How does a small helical protein hold on to a surface that is greasy in some places and charged in others? That was the problem posed by this site on a gene transfer agent family protein from Rhodovulum. It mixed nonpolar side chains with lysines, glutamates and stretches of loop, and any polar group a binder covered would need a partner to replace the water it lost.

The target sequence: MANPMKGEVDIEACGEQLRLILSFNAIAELEEEAGRTLAEIMTSLKAGSVRTMRLILWAAMRDHRPATTLRQAGAVAEELGPELGPVLGKVIAACGFLAAEDPAPGKPDPAKRSAGTGAASGSDMG

The starting design, a 92-residue minibinder: SEAAEEARLVANERRRLGIQDADMAAWLIRSAAEVLVERLEDHRRRGGSGAERRELERLIRRFRRYVRVAMKFFGITEEQTREAVEMVRRAA

Backbone model:
């Protein structure tokens, strides 16, 4: 079962159960493979780029399947068909939702940390 | 402050995900609602822990705040968010 607190999204495709996540490493790999920033990638996604959709799916598969190739991601995307957009939306929202949680402690610490307390800056709860 | 957190949330989403317009924001709001509903229903079905429930309630509050902020800053209409908000409310 997918861990809902980790931002994972489960799908079934190509006879397999797949767990998708856009972790920090997945996003870094996505940007590296595309040669573009995440912001530029999202612009291409809005424009309907099939290449971008496959690339995002590829990146999302790699945390649990490190050997995933673009061709394999393409096969998954093809089987998903009209569900590809909704699946990508969930993966991206789960990633963004987790990022939005990172400031949950809401502690503005720059002054406190400057004041010589290495205060528990474990404010990242996402 | 609450206002500062809202501004930070919007800035983070714009920067991190490249959200530049109302349609993209509305799409991600609907997608987030679907994820939340799935998590809430799974928690109920499994009889999940109180700690897990409390975290889900935090996510619901953050979701609602994001919707409000997105309407203010991305020009999303209430109609565009209505179904997503209702889905989460019913699942909570």
């Amino acid at each position: 079962m997918a861990n809902p607190m980790k931002g994972e999204v489960d799908i079934e495709a190509c006879g397999e159960q797949l767990r998708l996540i856009l972790s920090f490493n997945a996003i870094a790999e996505l940007e590296e493979e595309a040669g573009r920033t995440l912001a530029e990638i999202m612009t291409s996604l809005k424009a309907g780029s099939v290449r971008t959709m496959r690339l995002i799916l590829w990146a999302a598969m790699r945390d649990h399947r490190p050997a995933t190739t673009l061709r394999q991601a393409g096969a998954v995307a093809e089987e998903l068909g009209p569900e590809l957009g909704p699946v990508l939306g969930k993966v991206i929202a789960a990633c963004g939702f987790l990022a939005a949680e990172d400031p949950a402690p809401g502690k503005p610490d720059p002054a406190k940390r400057s004041a010589g307390t290495g205060a528990a800056s474990g404010s990242d709860m996402g | 402050s609450e206002a500062a957190e809202e501004a930070r949330l919007v800035a983070n989403e714009r920067r991190r995900l490249g959200i530049q317009d109302a349609d993209m924001a509305a799409w991600l709001i609907r997608s987030a609602a679907e994820v939340l509903v799935e998590r809430l229903e799974d928690h109920r079905r499994r009889g999940g822990s109180g700690a897990e429930r409390r975290e889900l309630e935090r996510l619901i509050r953050r979701f609602r705040r994001y919707v409000r902020v997105a309407m203010k800053f991305f020009g999303i209409t209430e109609e565009q968010t209505r179904e997503a908000v209702e889905m989460v409310r019913r699942a909570a």

Each mutant was built on the best design so far, the current lead, and compared with it. All structures and binding effects here were predicted, not measured, and may be mistaken.

## Arg16 to methionine

R16M left the ranking about where it was. In the binder's first helix, Arg16 only grazed target Ile27, Leu38 and Cys95, and methionine brushed the first two just as lightly. A nonpolar chain apparently had little to gain at that distance, so the starting design remained the current lead.

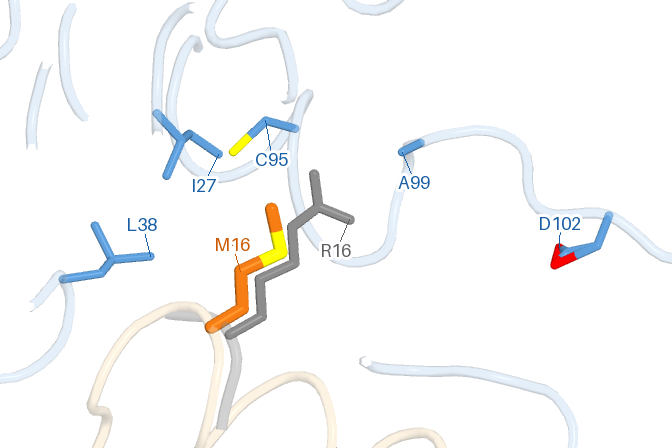
R16M near target Ile27, Leu38 and Cys95, with the old side chain in gray, the new one in orange and target residues in blue. Here and below, any dashes link polar atoms that lie close in one sampled model; only those that persist from model to model count as bonds in the text.

## Glu55 to threonine

With E55T, the modelled interaction got stronger. Glu55, in the binder's third helix, had rested against target Met5 while holding its negative charge close to target Glu101. Neutral threonine kept the Met5 contact and probably helped by removing that repulsion. Binder Glu34 also settled against target Lys90, and binder Arg62 gained a hydrogen bond to the target's Ala99 backbone. This mutant became the current lead.

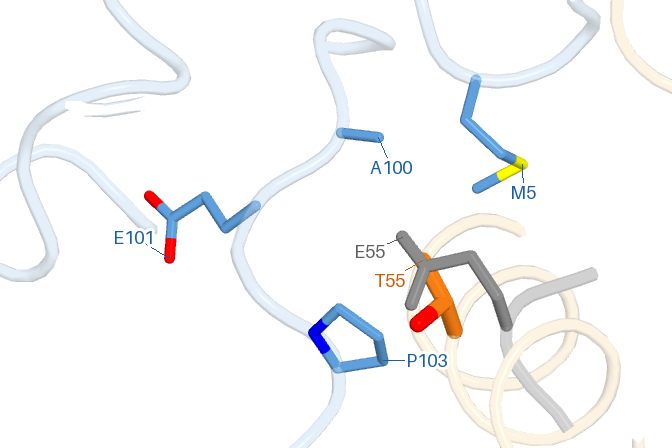
E55T beside target Met5 and Glu101.

## Glu38 to tyrosine

E38Y ranked worse. Glu38, in the binder's second helix, had formed a salt bridge with target Lys90, whereas tyrosine found no lasting contact and the binder shifted. A new salt bridge between binder Asp23 and target Lys46 apparently did not make up for the lost pairing.

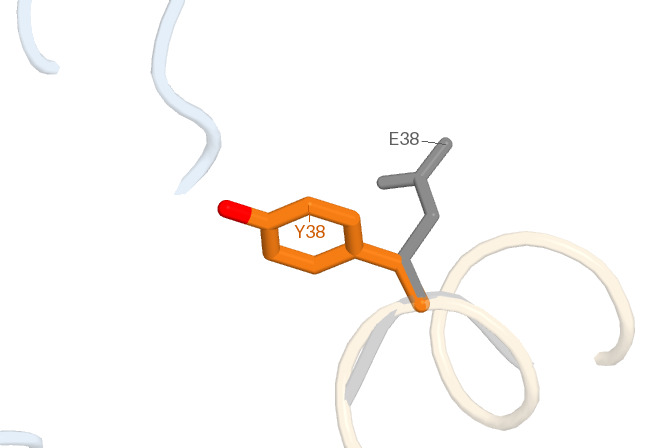
E38Y, with the old binder laid onto the new pose and no target residue close enough to draw.

## Ala32 to methionine

A32M made no real difference to the ranking. Like alanine, methionine at this position in the binder's second helix lay against target Phe97 and Leu98. Binder Leu17 and Ile19 picked up contacts with Phe97, while binder Arg62 lost its packing there. The flexible chain seemed to fit without a net benefit and was not kept.

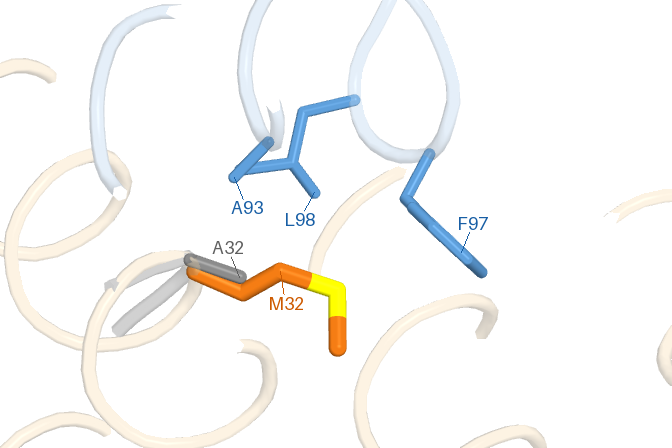
A32M with target Ala93, Phe97 and Leu98.

## Arg62 to serine

R62S was expected to be a far weaker binder. From the binder's third helix, Arg62 had lain against target Phe97 and hydrogen bonded to the backbone of Phe97 and Ala99. With serine, the binder could no longer be placed reliably, so its contacts were unknown. Arginine's reach and multiple hydrogen bond donors suit exposed backbone carbonyls, and serine was probably too short to substitute.

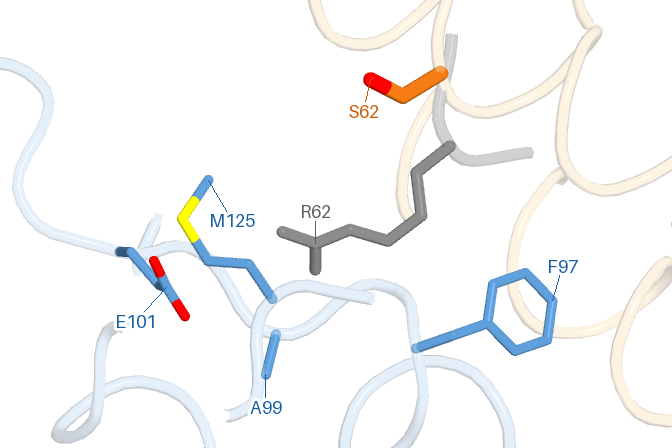
R62S laid onto the earlier design's pose, with target Phe97, Ala99 and Glu101.

## Ala32 to valine

A32V was inferior by the score. Valine retained alanine's contacts with target Phe97 and Leu98 and added Ala93, but binder Glu34 came off target Lys90 and binder Arg62 lost its bond to target Ala99. Since the longer methionine had been tolerated, shape was a likelier cause than size. Valine branches right next to the backbone, which suits a helix less well and leaves little freedom to adjust.

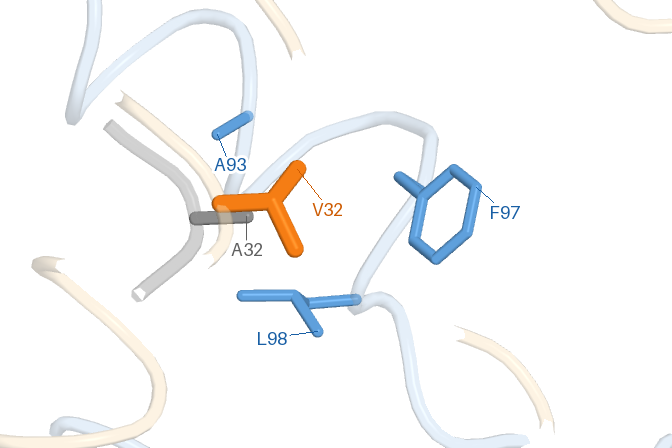
A32V against target Ala93, Phe97 and Leu98.

## Arg39 to threonine

The modelled interaction weakened with R39T. Arg39, in the binder's second helix, had touched target Pro4 and hydrogen bonded to the backbone of both Pro4 and Leu98. Threonine kept only the Pro4 packing, and the binder moved, trading some contacts around target Pro4 and Met5. The short side chain presumably could not bridge the two loops.

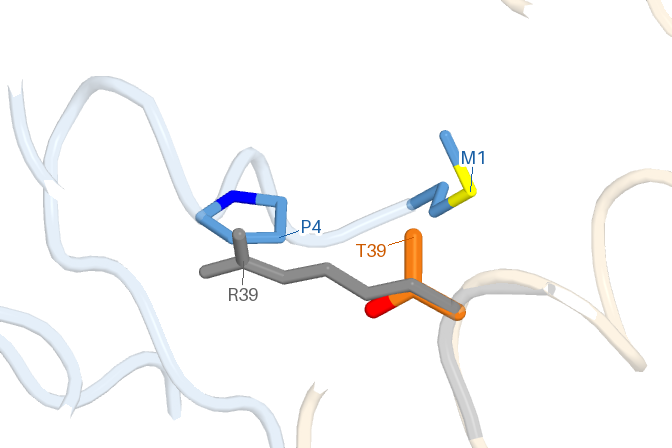
R39T near target Met1 and Pro4, with the old binder laid onto the new pose.

## Met24 to leucine

M24L ranked below the current lead. Met24, early in the binder's second helix, had reached both Met42 and Lys46 of the target, but leucine touched only Lys46. Both side chains are nonpolar, so the difference probably lay in methionine's longer, unbranched reach.

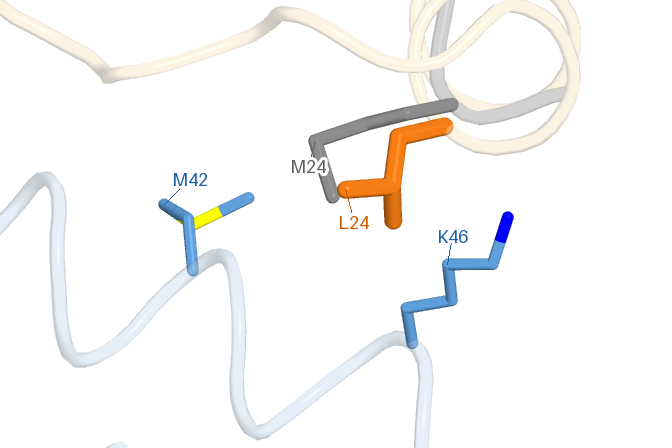
M24L with target Met42 and Lys46.

## Leu36 to methionine

L36M came out roughly level with the current lead. Either residue at this position in the binder's second helix sat against target Leu98, although with methionine the pose shifted and binder Arg62 stopped packing against target Phe97. A nonpolar chain of similar size seemed to serve about as well, and leucine stayed.

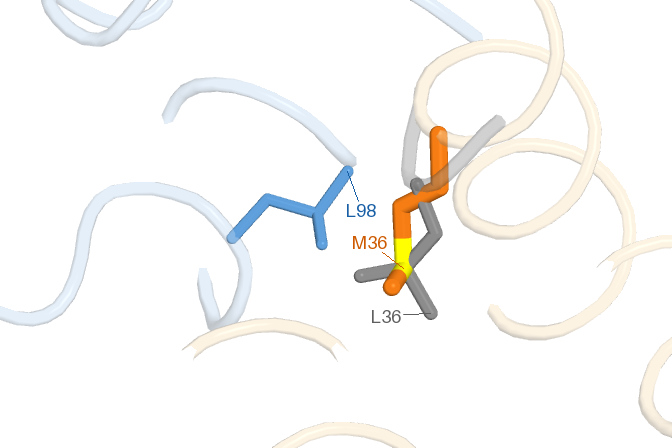
L36M beside target Leu98.

## Asp21 to glutamine

D21Q ranked far worse. Asp21, in the loop between the binder's first two helices, had nestled against target Lys46 and formed a salt bridge with it. Neutral glutamine held no consistent contact, and the binder changed position. New contacts from binder Met24 and Trp27 did not rescue it, suggesting that the charge pair had helped fix this end of the interface.

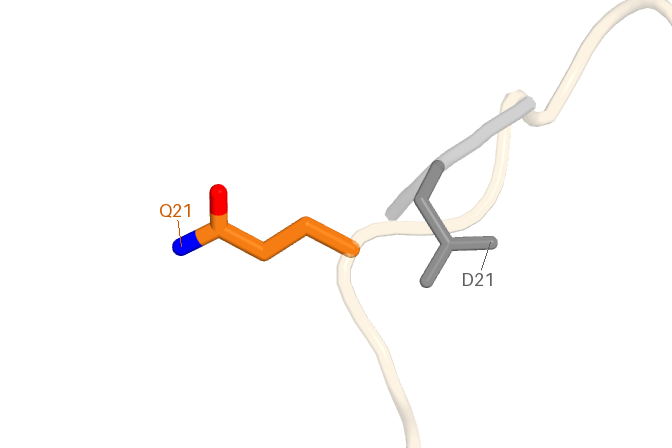
D21Q, with the old binder laid onto the new pose and no target residue near enough to show.

## Leu36 to tryptophan

For L36W, the modelled interaction got much weaker. Tryptophan still touched target Leu98, as leucine had, but the pose moved. Binder Val35 and Leu59 both lost Leu98, and binder Arg62 lost its packing on target Phe97. Where slim methionine had fitted, the bulky, rigid ring probably crowded its neighbors off the target.

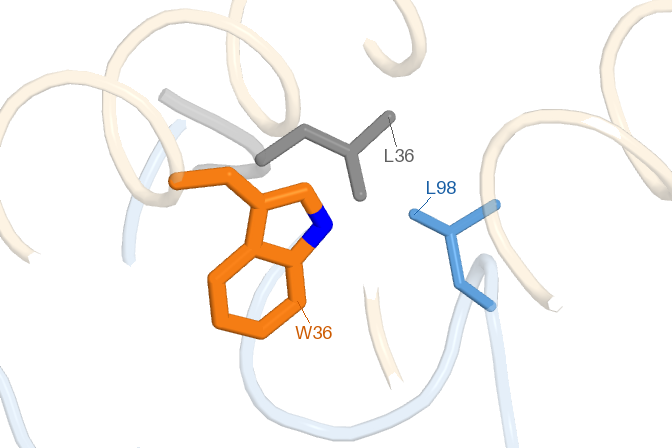
L36W beside target Leu98.

## Glu13 to phenylalanine

E13F was expected to be a stronger binder. Glu13, in the binder's first helix, had hardly reached target Phe97, while phenylalanine packed against it. An aromatic ring is a more natural partner for another ring than a carboxylate is, which likely explained the gain. Binder Leu17 also closed on target Gly96 and Phe97, and binder Asn12 bonded to the Gly96 backbone. Although contacts with target Met5 and Lys90 thinned, this mutant became the current lead, carrying E55T+E13F.

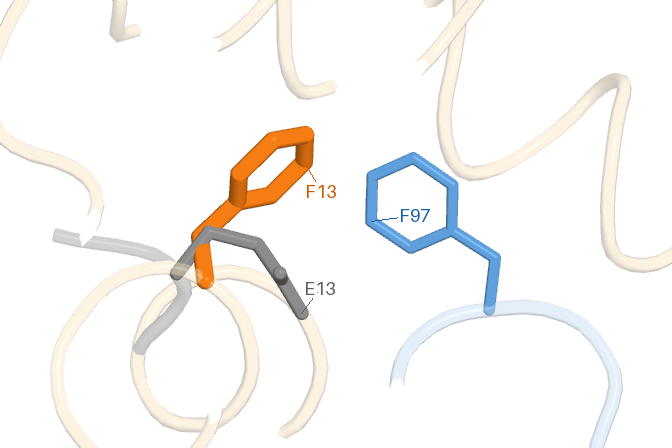
E13F next to target Phe97.

## Ser31 to glycine

S31G was superior by the score. Ser31, in the binder's second helix, had pressed against target Gly89, whereas glycine only skimmed Gly89, Lys90 and Ala93. The gains appeared nearby: binder Trp27 added packing and a backbone hydrogen bond at target Gly85, and binder Glu34 regained Lys90, though binder Ala32 lost target Phe97. Glycine usually costs a helix some stability, but here removing the side chain may have let the two helices fit together better. The mutation joined the current lead.

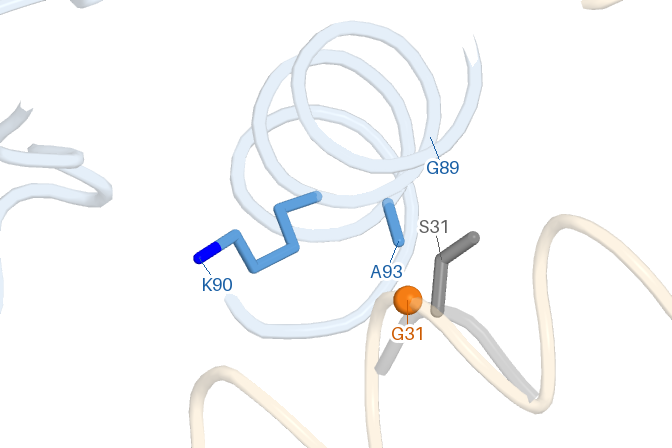
S31G facing target Gly89, Lys90 and Ala93.

## Asn12 to histidine

N12H ranked worse than the current lead. Histidine at this position in the binder's first helix hydrogen bonded to the target's Gly96 backbone, just as asparagine had. The contacts did not explain the drop.

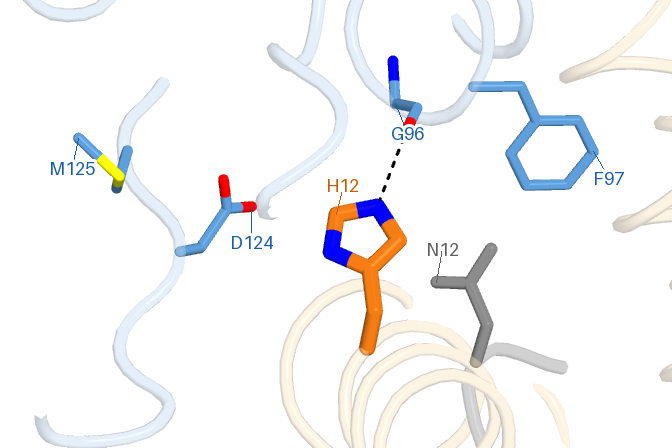
N12H with target Gly96 and Phe97.

## Tyr66 to phenylalanine

Y66F weakened the modelled interaction. Tyr66, in the binder's third helix, had packed against target Phe97 and hydrogen bonded to the Gly96 backbone. Phenylalanine kept the packing but lacked the hydroxyl for that bond. Binder Asn12 lost its own bond to Gly96 and binder Leu28 lost Phe97, so the hydroxyl may have helped organize the whole patch.

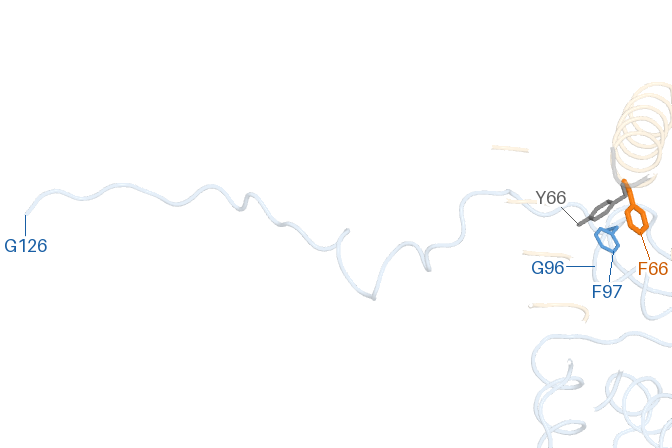
Y66F near target Gly96 and Phe97.

## Arg16 to histidine

R16H was expected to be a much weaker binder. Binder Arg16 had lightly touched target Ile27, Leu38, Ala39, Cys95 and Gly96, and histidine grazed only Leu38. Losing such faint contacts hardly explained so large a fall, especially as binder Leu28 and Ala32 gained packing. Methionine had been tolerated here, albeit in the starting design, so a long, flexible chain may have mattered more than the charge.

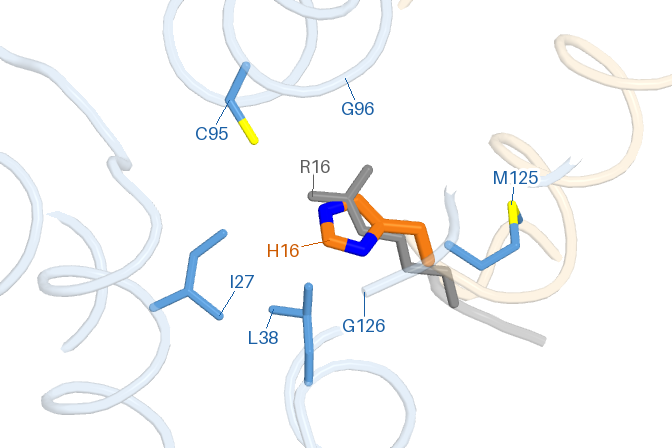
R16H with target Ile27, Leu38, Cys95 and Gly96.

## What the target asked of a binder

The best design overall carried E55T+E13F+S31G. It ranked far better than the start, and its interface was predicted with confidence.

The final sequence: SEAAEEARLVANFRRRLGIQDADMAAWLIRGAAEVLVERLEDHRRRGGSGAERRTLERLIRRFRRYVRVAMKFFGITEEQTREAVEMVRRAA

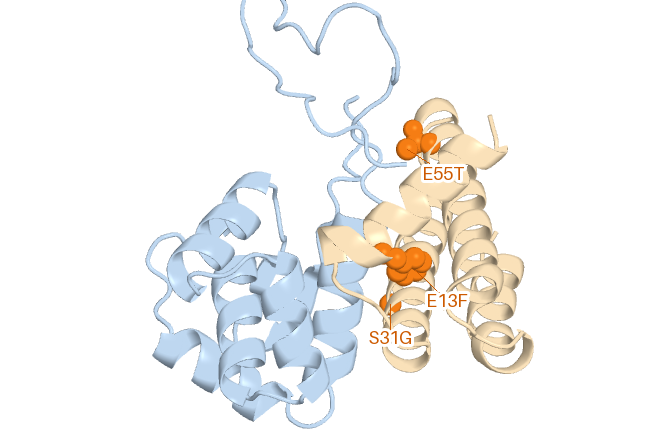
The whole final complex, with the target in pale blue, the binder in pale orange and the side chains that differ from the start as orange spheres.

The predictions favored a nonpolar center around target Phe97 and Leu98. Binder Phe13, Leu17, Leu28 and Tyr66 surrounded Phe97, while Ala32, Val35, Leu36 and Leu59 met Leu98. An aromatic ring did better than glutamate at binder position 13, but fit mattered: leucine or methionine suited position 36, and alanine or methionine suited position 32. Along the neighboring target helix, glycine was preferred to serine at binder position 31, beside the broad contact made by Trp27, which was never varied.

Around that center, the predictions favored specific polar partners. Binder Asp21 and Glu38 paired with target Lys46 and Lys90. Binder Arg39 and Arg62 reached the target's loop backbone, at Glu8 and Ala99 in the final model, and the binder's Tyr66 hydroxyl and Asn12 both bonded to target Gly96. Neutral threonine was preferred at binder position 55, near target Glu101, and long, flexible chains did best at positions 16 and 24.

The changes the predictions disfavored were removing either salt-bridging acid, shortening the backbone-binding arginines, dropping the Tyr66 hydroxyl, and placing tryptophan at binder position 36, valine at 32, leucine at 24, or histidine at 12 or 16.